# Antibody Fv design against a pufferfish S100-type protein

The target is a pufferfish (Tetraodontidae) protein containing an S100/CaBP-9k-type calcium-binding subdomain, and the sequence used here may be one domain of it. The site combines helical surfaces with a short loop, and its hydrophobic side chains lie beside acidic and polar ones.

Target sequence: MEQPSALEGAMMLLMGVFNKYAGTDERKDTLSKAEVKTLVEKEFPHFLQLGDKKEVEAMLMELMSQGDQEVDFCQFMCQVATLTIIGKAIFEQLEACPQ

Starting Fv: VH: EVQLQQSGAELVRAGSSVKMSCKASGYTFTDYDMNWVKQRPGQGLEWIGYINPENGVTKYNEKFKGKTTLTVDKSSSTAYMQLRSLTSEDSAVYFCARTLKIFKKIIMAYWGQGTTLTVSS VL: DIQMTQTTSSLSASLGDRVTISCRASQDIKLLLNWYQQKPDGTVKLLIYYALIRHSGVPSRFSGSGSGTDYSLTISNLEQEDIATYFCQQSLRLPPTFGGGTKLEIK

Predicted structure:
């Protein structure tokens, strides 16, 4: 297999993003709240430009963290799916409705 | 801390006009749209419209076009709403509200305390 | 306009209870729904936006759920300060429209 499909590639990228940030502490299979914050700051630069940076960051932190609890890959995938569903509805409206 | 301080209660005669105010503090006034909402006793909430304080551009709920004029004074960080040709149907509590600035959707995160308007015959 | 319906106009519950308040839209609103709390003194606060996301400072006992046309606000471990009227509001289309409200009282 010389090249993964678009969907397979997206899955590999999601795994890669999780692993990039989860490996910075003793628990390399989960994200701490601090690691989630770093992930939000680095992996959503264009989302952060779609409004007030602090308010968008607060939204992303509320969605992508579990209070002070660690986030495993299963939870991370649920959170990304939720954000993708919300984003799909929003961005389709921005293209269709100028206000 | 974001705060919206609204002007005091108004008792006015039918047929007249009223102008109420909403003074903003704790944020850059021109960076956020200011929304206005009506609440009649025992009823739900109705969105009136918003104004962009930077450029004065407004958007109104069609139900309130012709009734309502939204303005701002940038130098005092104050938004105003004027209601004209008052009737008893205009008796309500009126709120100003600032949105979150997230993806251009109306999410009214910060509300004034409300201004009660009573229209007498 | 999108019509928002809260069929339960008032609810009574005991301290510590889990309470669910329902909201229905006349069409799919794609999670673009907000919940507001109005205290008896008239003050209004945002609780939940985009159906699921708590606003800053909102206690974790408040949560939102739902999809499509049917949405819910859940308050776990009910406290005295939760006496209020709760409104839903859609933000899919202008004008944003509100449900009629659900008044929550403590027995």
């Amino acid at each position: 297999m010389e090249q993964p499909s678009a969907l397979e590639g997206a899955m590999m990228l999601l795994m890669g993003v999780f692993n990039k940030y989860a490996g910075t502490d003793e628990r390399k299979d989960t994200l701490s709240k601090a690691e989630v914050k770093t992930l939000v700051e680095k992996e959503f630069p264009h989302f952060l430009q779609l409004g007030d940076k602090k308010e968008v960051e607060a939204m992303l932190m509320e969605l992508m963290s579990q209070g002070d609890q660690e986030v495993d890959f299963c939870q991370f995938m649920c959170q990304v799916a939720t954000l993708t569903i919300i984003g799909k509805a929003i961005f389709e409206q921005l293209e269709a409705c100028p206000q | 801390e974001v705060q919206l301080q609204q002007s005091g209660a108004e008792l006015v005669r039918a047929g007249s006009s009223v102008k109420m105010s909403c003074k903003a503090s704790g944020y850059t006034f021109t960076d956020y749209d200011m929304n206005w909402v009506k609440q009649r006793p025992g009823q739900g909430l109705e969105w009136i419209g918003y104004i962009n304080p930077e450029n004065g551009v407004t958007k109104y709920n069609e139900k309130f076009k012709g009734k309502t004029t939204l303005t701002v004074d940038k130098s005092s960080s104050t938004a105003y709403m004027q209601l004209r040709s008052l009737t008893s149907e205009d008796s309500a509590v009126y709120f100003c509200a600032r949105t979150l600035k997230i993806f251009k959707k109306i999410i009214m995160a910060y509300w004034g305390q409300g201004t009660t308007l009573t229209v007498s015959s | 306009d999108i019509q928002m319906t809260q069929t339960t106009s008032s609810l009574s519950a005991s301290l510590g209870d889990r309470v669910t308040i329902s909201c229905r839209a006349s069409q799919d609103i794609k999670l673009l729904l907000n919940w507001y709390q109005q205290k008896p003194d008239g003050t209004v606060k945002l609780l939940i936006y985009y159906a699921l996301i708590r606003h800053s400072g909102v206690p974790s006992r408040f949560s939102g759920s739902g999809s499509g046309t049917d949405y819910s606000l859940t308050i776990s471990n009910l406290e005295q300060e939760d006496i209020a009227t709760y409104f839903c509001q859609q933000s899919l289309r202008l004008p944003p429209t509100f449900g009629g409200g659900t008044k929550l009282e403590i027995k």

All structures here are predictions, and every binding outcome is computed from their interfaces rather than measured. Numbering is sequential along each chain. Antibody residues carry VH or VL, and residues without a chain label belong to the target.

At the start, CDR-H3 runs along the target's L50–D52 loop, where VH K101 and VH F103 make backbone hydrogen bonds. VH I102 rests on E55, V56 and M59, and VH F103 on F47, L50, M59 and I90. The light chain meets M59, E62 and the helix from I85 to Q93. Salt bridges join VH R98 to E55 and VL R54 to E62.

## The heavy-chain rim and the L50–D52 loop

Step 1 applies VH K59Y + VH Y110F to the starting design, and the pair is predicted to be harmless, with no real gain. In CDR-H2, VH K59 lies against Q99, whereas the tyrosine finds no lasting partner. VH position 110, at the end of CDR-H3, only grazes E55 with either ring. The Q99 contact appears dispensable, and the starting design remains the current lead.

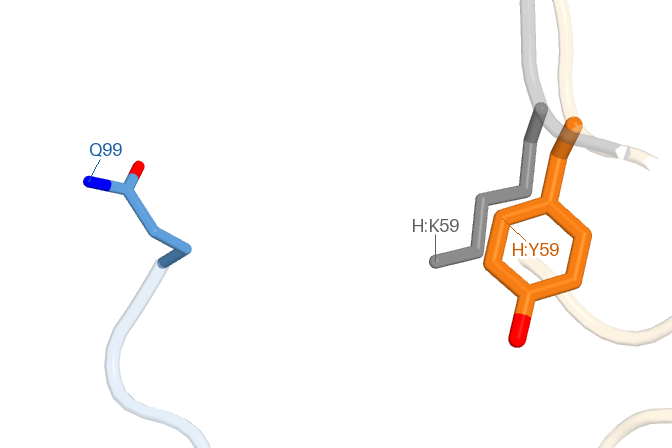
VH K59Y beside Q99, with the old side chain in gray, the new one in orange and the target in blue. The close-ups each come from a single predicted structure, whose polar contacts are dashed; only those that persist from model to model count as bonds in the text.

Step 2 is VH L100Y + VH K101Y, and the predicted effect is strongly negative. In the current lead, VH L100 leans on E55, while VH K101 lies along G51 and D52 and makes backbone hydrogen bonds to D52 and E55. The variant cannot be placed reliably on the target. Adjacent aromatic rings may be too bulky for this close approach, and neither is kept.

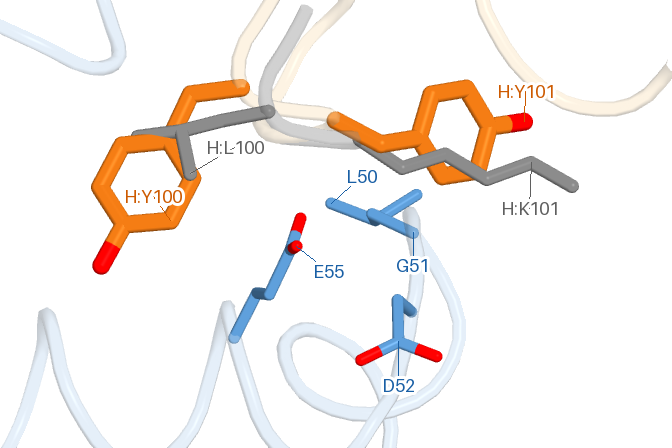
VH L100Y + VH K101Y with L50, G51, D52 and E55.

## The surface around M59

Step 3, VL Y50M + VL S91I, is expected to enhance affinity. In CDR-L2, methionine keeps the tyrosine's contacts with M59 and I86 but gives up I90. VL position 91, in CDR-L3, has no stable target contact before or after. Nearby, Q93 gains hydrogen bonds from VH K105 and the backbone of VL L92, while VH I102 loses V56. The isoleucine may act indirectly by settling the loops, though the two mutations are not separated here. This variant becomes the current lead.

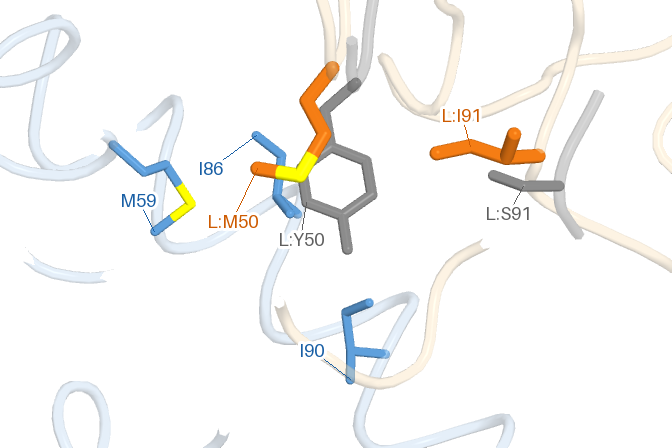
VL Y50M + VL S91I with M59, I86 and I90.

Step 4 pairs VH I102S + VL R54Y and is predicted to be very harmful. Serine removes the hydrocarbon that VH I102 lays on E55 and M59, and tyrosine cannot reproduce the salt bridge from VL R54 to E62. No dependable binding mode emerges. Either loss could be responsible, and the pair is dropped.

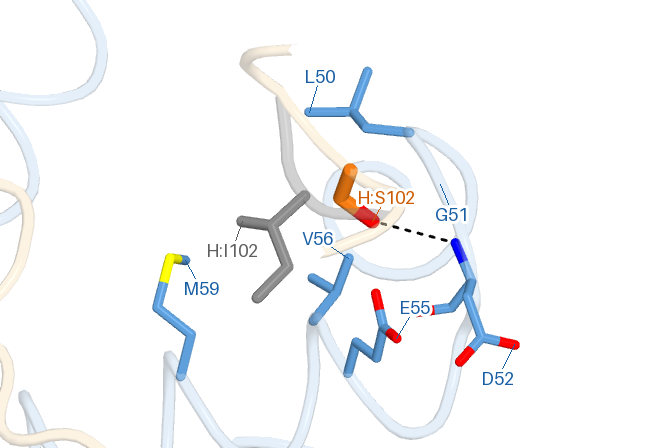
VH I102S with the L50–D52 loop, E55, V56 and M59.

For step 5, VH I102A + VH F103I, the predicted effect is negative. VH A102 still meets E55 but no longer reaches M59. VH I103 holds M59 and I90 but lacks the phenylalanine's packing with F47 and L50. VH K101 also loses its packing along G51 and D52, and VH K105 its hydrogen bond to Q93. Smaller side chains probably underfill this hydrophobic patch, and the current lead stays.

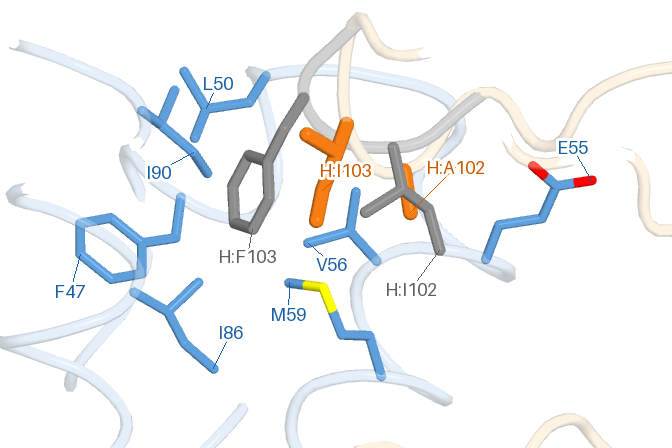
VH I102A + VH F103I among F47, L50, E55, M59 and I90.

Step 6 introduces VH L100P + VL Y49F, which is expected to reduce affinity sharply. Beforehand, VH L100 touches E55 and the framework residue VL Y49 touches M59; afterwards, the complex is too uncertain to read. Proline could distort the CDR-H3 backbone next to its hydrogen bonds, but the missing tyrosine hydroxyl may matter too. Neither mutation is carried forward.

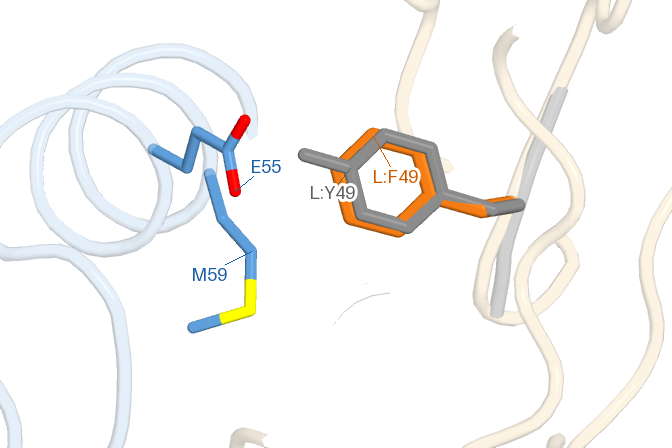
VL Y49F near E55 and M59, with the variant laid onto the earlier design's pose.

## The helix from I85 to L94

Step 7, VL K30S + VL M50Y, is predicted to be helpful. In CDR-L1, VL K30 rests on A89 and forms a salt bridge with E92, whereas serine only skims I85, I86 and A89. The restored VL Y50 meets I86 and I90, where methionine meets M59 and I86. Elsewhere, VL L32 gains I86, VH I102 regains V56, and VH Y32 hydrogen-bonds to E55.

An exposed salt bridge often contributes little because water competes for both charges, and a small residue here may let its neighbors sit closer to the helix. The variant becomes the current lead, differing from the start by VL K30S + VL S91I.

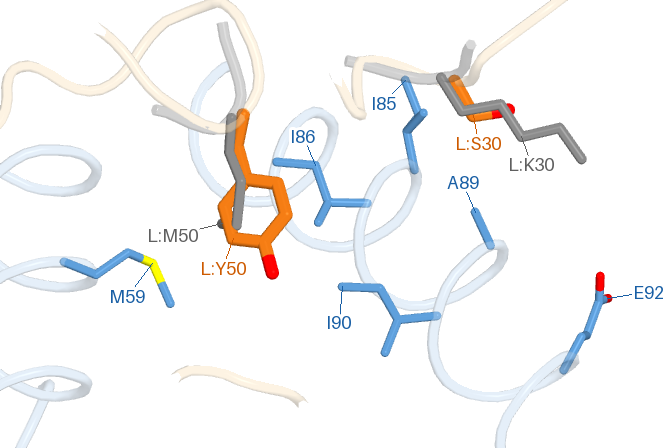
VL K30S + VL M50Y with M59, I85, I86, A89, I90 and E92.

Step 8 makes VH K104F + VH K105S in CDR-H3, and the predicted effect is positive. VH K104 only brushes L94 and Q99, while phenylalanine settles against L94. At VH position 105, serine gives up the lysine's hydrogen bond to Q93 and most of its contact with I90. Q93 gains a bond to the backbone of VL I91. Covering a leucine with an aromatic ring is a plausible source of the gain, although removing adjacent positive charges could also help. Both mutations enter the current lead.

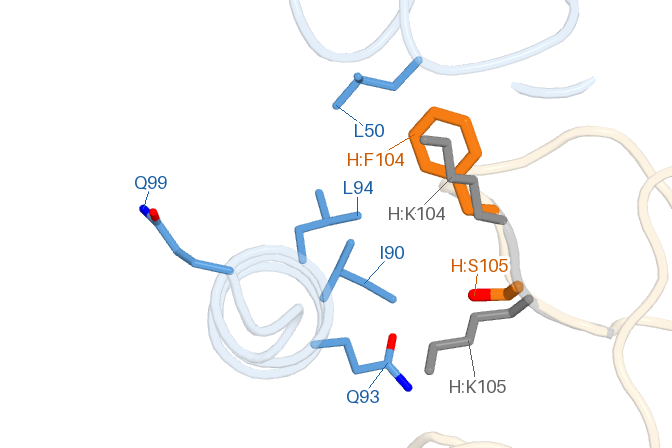
VH K104F + VH K105S with L50, I90, Q93, L94 and Q99.

Step 9, VH K101H + VH S105V, is expected to reduce affinity. Histidine preserves the lysine's contacts with G51, D52 and E55, as suits a position that bonds through its backbone. Valine stays at the fringe of I90 and Q93. The losses lie elsewhere: VH F103 leaves V56, which it reaches in the current lead, and VL L32 leaves I86. This suggests a shift in seating, and the pair is set aside.

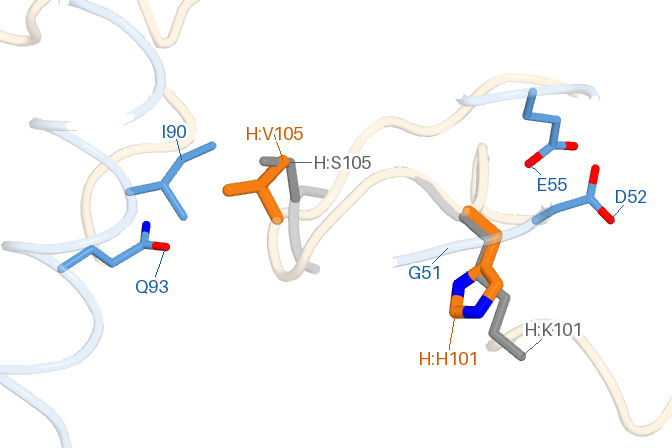
VH K101H + VH S105V with G51, D52, E55, I90 and Q93.

## The CDR-H3 tip and the adjoining light chain

Step 10 tests VH I102L + VL I91A, with a strongly negative predicted effect. Leucine touches E55, V56 and M59 just as isoleucine does, and VL A91 keeps the backbone bond to Q93. Only the contact between VH F103 and V56 disappears, which hardly explains so large a drop. Side-chain shape at either position may matter, and the current lead keeps both isoleucines.

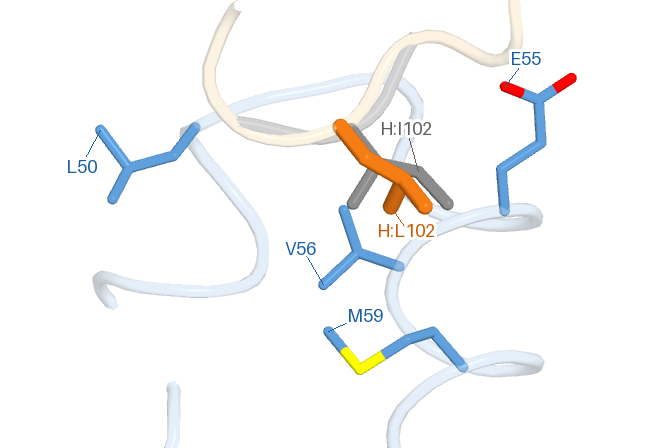
VH I102L with L50, E55, V56 and M59.

In step 11, VL S30N + VL Y49R is predicted to be harmful. Asparagine makes firmer contact with A89 than serine does, and arginine takes the tyrosine's place against M59, so the contacts show no clear cause. A charge beside methionine may be costly, as may extra bulk at VL position 30. The current lead is unchanged.

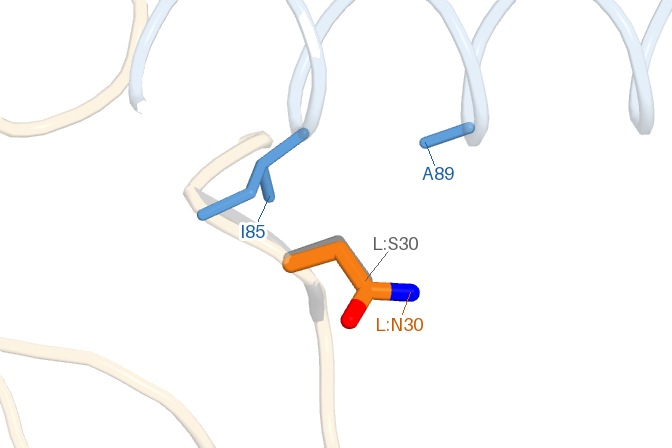
VL S30N beside I85 and A89.

Step 12, VH I102F + VL L92M, is expected to reduce affinity greatly. VH F102 keeps V56 and M59 but loses E55, and its neighbor VH F103 comes away from F47, V56 and M59. VL M92 retains the leucine's backbone bond to Q93. The new ring probably crowds the existing one out of its hydrophobic seat, and the variant is discarded.

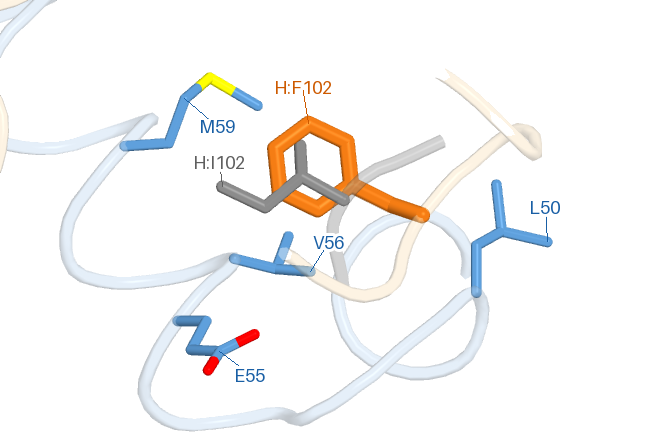
VH I102F with L50, E55, V56 and M59.

Step 13 combines VH F103P + VL L32F and is predicted to be very harmful. Proline retains only the packing with L50 and loses the backbone bond to it, consistent with its constrained ring and missing amide hydrogen. VL F32 keeps A89 but trades I86 for I90. VH I102 also loses E55 and V56, and VL I91 its bond to Q93, so the disturbance appears to span both chains. Neither mutation is kept.

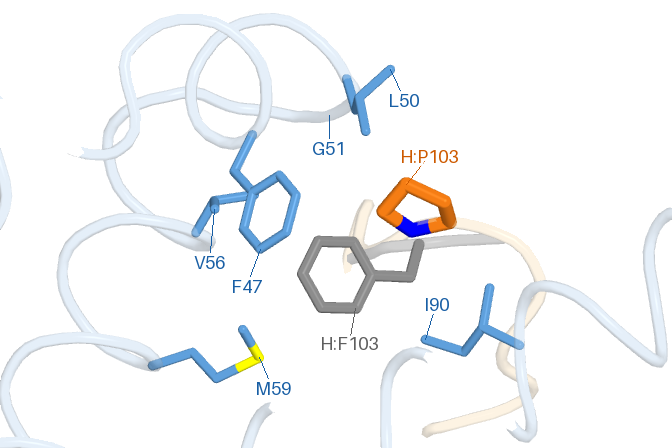
VH F103P among F47, L50, G51, V56, M59 and I90.

With VL L31F + VL L32Y in step 14, the predicted effect is strongly negative. In the current lead, VL L31 fits against T82, I85 and I86, and VL L32 against I86 and A89. The aromatic version of CDR-L1 yields no trustworthy arrangement with the target, perhaps because the helix face leaves too little room for rings. The leucines stay.

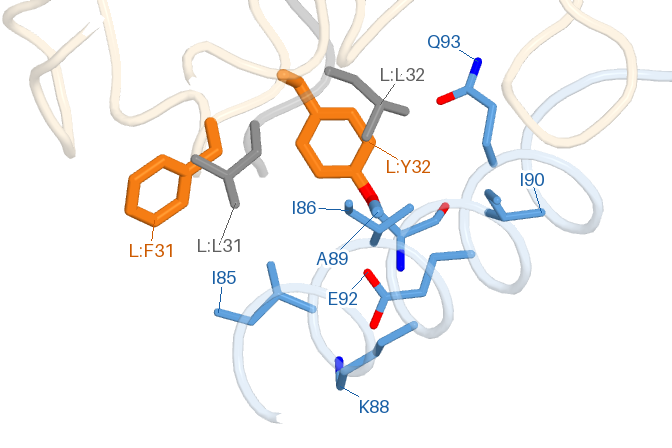
VL L31F + VL L32Y along I85, I86, K88, A89, I90, E92 and Q93.

Step 15 is VH F103Y + VL I53L, a pair expected to reduce affinity substantially. VH F103 sits among F47, L50, V56, M59 and I90, and VL I53 lies on M59, E62 and L63. The variant's placement is uncertain, so its contacts are unknown. A hydroxyl would plausibly be costly in such nonpolar surroundings, but altered branching in CDR-L2 may contribute. The current lead holds.

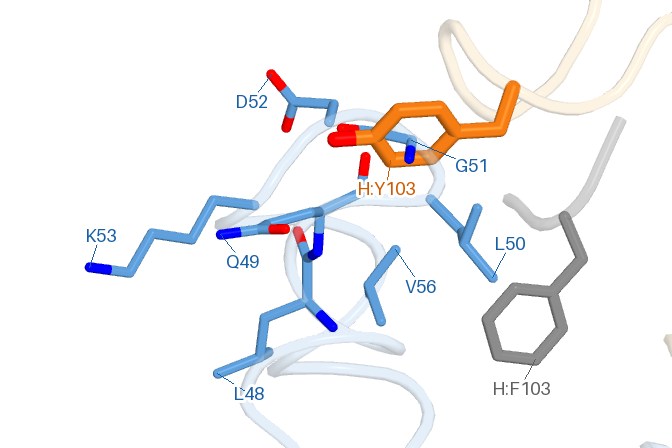
VH F103Y near L48 through K53 and V56, with the variant laid onto the earlier design's pose.

## The acidic edges and the patch between them

Step 16, VL S30K + VL L92K, is predicted to be harmful. VL K30 recovers its contact with A89 and its salt bridge to E92, and VL K92 keeps the backbone bond to Q93. VL Y50 picks up I90, but VL L32 loses I86. Together with step 7, this suggests that lysine at VL position 30 pairs with E92 at the expense of nearby packing, although neither step isolates it. The pair is not adopted.

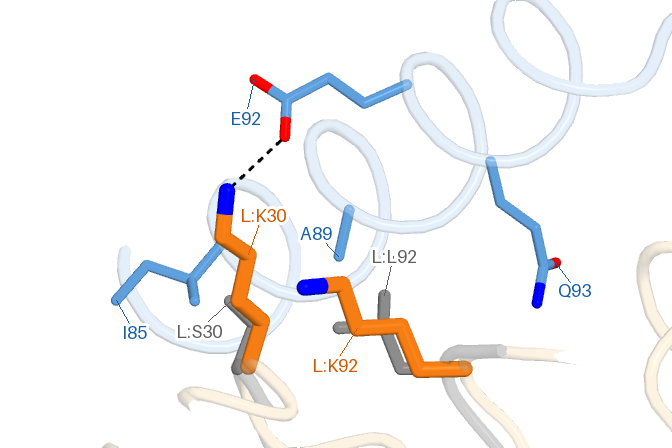
VL S30K + VL L92K with I85, A89, E92 and Q93.

Step 17 brings in VH F103V + VL Y49V, and the predicted effect is strongly negative. VH V103 touches L50, I90 and L94, but loses F47, V56, M59 and the backbone bond to L50. VL V49 still meets M59. New contacts from VH F104 to Q93 and VL Y50 to I90 accompany lost packing of VH K101 with D52, VH I102 with E55 and VL L32 with I86. Valine seems too short to span the patch, and the current lead is retained.

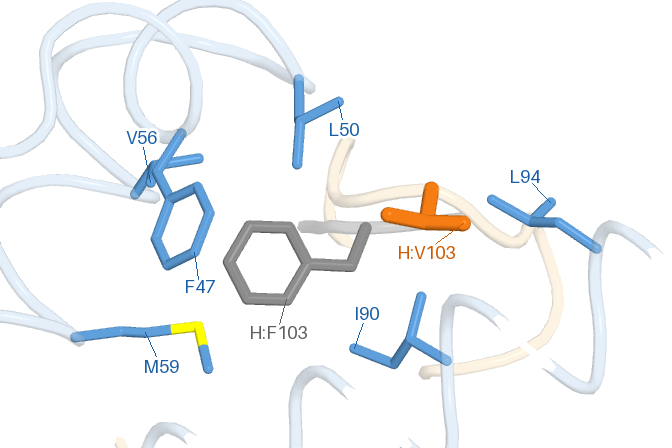
VH F103V among F47, L50, V56, M59, I90 and L94.

Step 18, VH L100R + VL R54P, is expected to reduce affinity markedly. Where leucine simply rests on E55, VH R100 forms salt bridges with E55 and E62. VL P54 loses the original bridge to E62 and hardly reaches that residue. VL Y49 gains a hydrogen bond to E62 and VL L52 meets T82, but VH K101 loses G51 and VH I102 loses V56. The new charge pairs apparently cannot offset a shifted CDR-H3 or a proline in CDR-L2, and the variant is dropped.

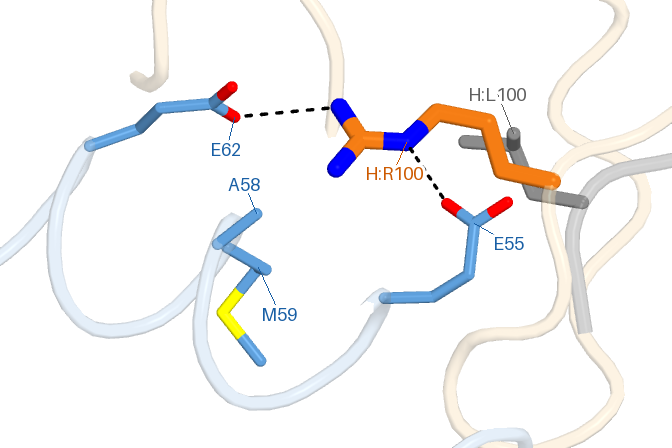
VH L100R with E55, A58, M59 and E62.

## The whole interface

The best design is the lead from step 8, carrying VH K104F + VH K105S + VL K30S + VL S91I. It is predicted to bind far better than the starting Fv, and its interface is modelled with confidence.

Final Fv: VH: EVQLQQSGAELVRAGSSVKMSCKASGYTFTDYDMNWVKQRPGQGLEWIGYINPENGVTKYNEKFKGKTTLTVDKSSSTAYMQLRSLTSEDSAVYFCARTLKIFFSIIMAYWGQGTTLTVSS VL: DIQMTQTTSSLSASLGDRVTISCRASQDISLLLNWYQQKPDGTVKLLIYYALIRHSGVPSRFSGSGSGTDYSLTISNLEQEDIATYFCQQILRLPPTFGGGTKLEIK

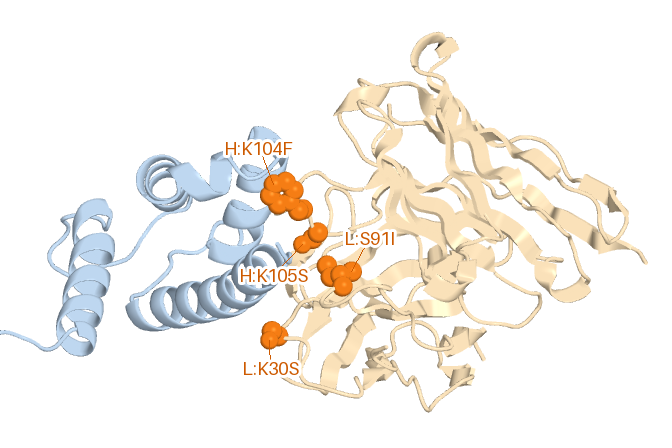
The final complex, with the target in pale blue, the Fv in pale orange and side chains that differ from the start as orange spheres.

Because every step changes two residues, preferences at single positions are inferences. The predictions favor a hydrophobic CDR-H3 tip with a close fit: isoleucine at VH 102 against E55, V56 and M59, phenylalanine at VH 103 across F47, L50, V56, M59 and I90, and phenylalanine at VH 104 on L94. On the light chain, they favor leucines at VL 31 and VL 32 along the I86 helix, with VL Y49, VL Y50 and VL I53 around M59. Small serines suit VL 30 and VH 105, beside these patches.

The favored polar contacts are backbone hydrogen bonds from VH K101 and VH F103 to the L50–D52 loop and from VL I91 and VL L92 to Q93, plus salt bridges from VH R98 to E55 and VL R54 to E62.

The predictions disfavor shrinking, enlarging or reshaping VH I102 and VH F103, placing aromatic pairs at VH 100–101 or VL 31–32, and putting proline in the contact loops. They also disfavor added salt bridges that come at the cost of hydrophobic fit.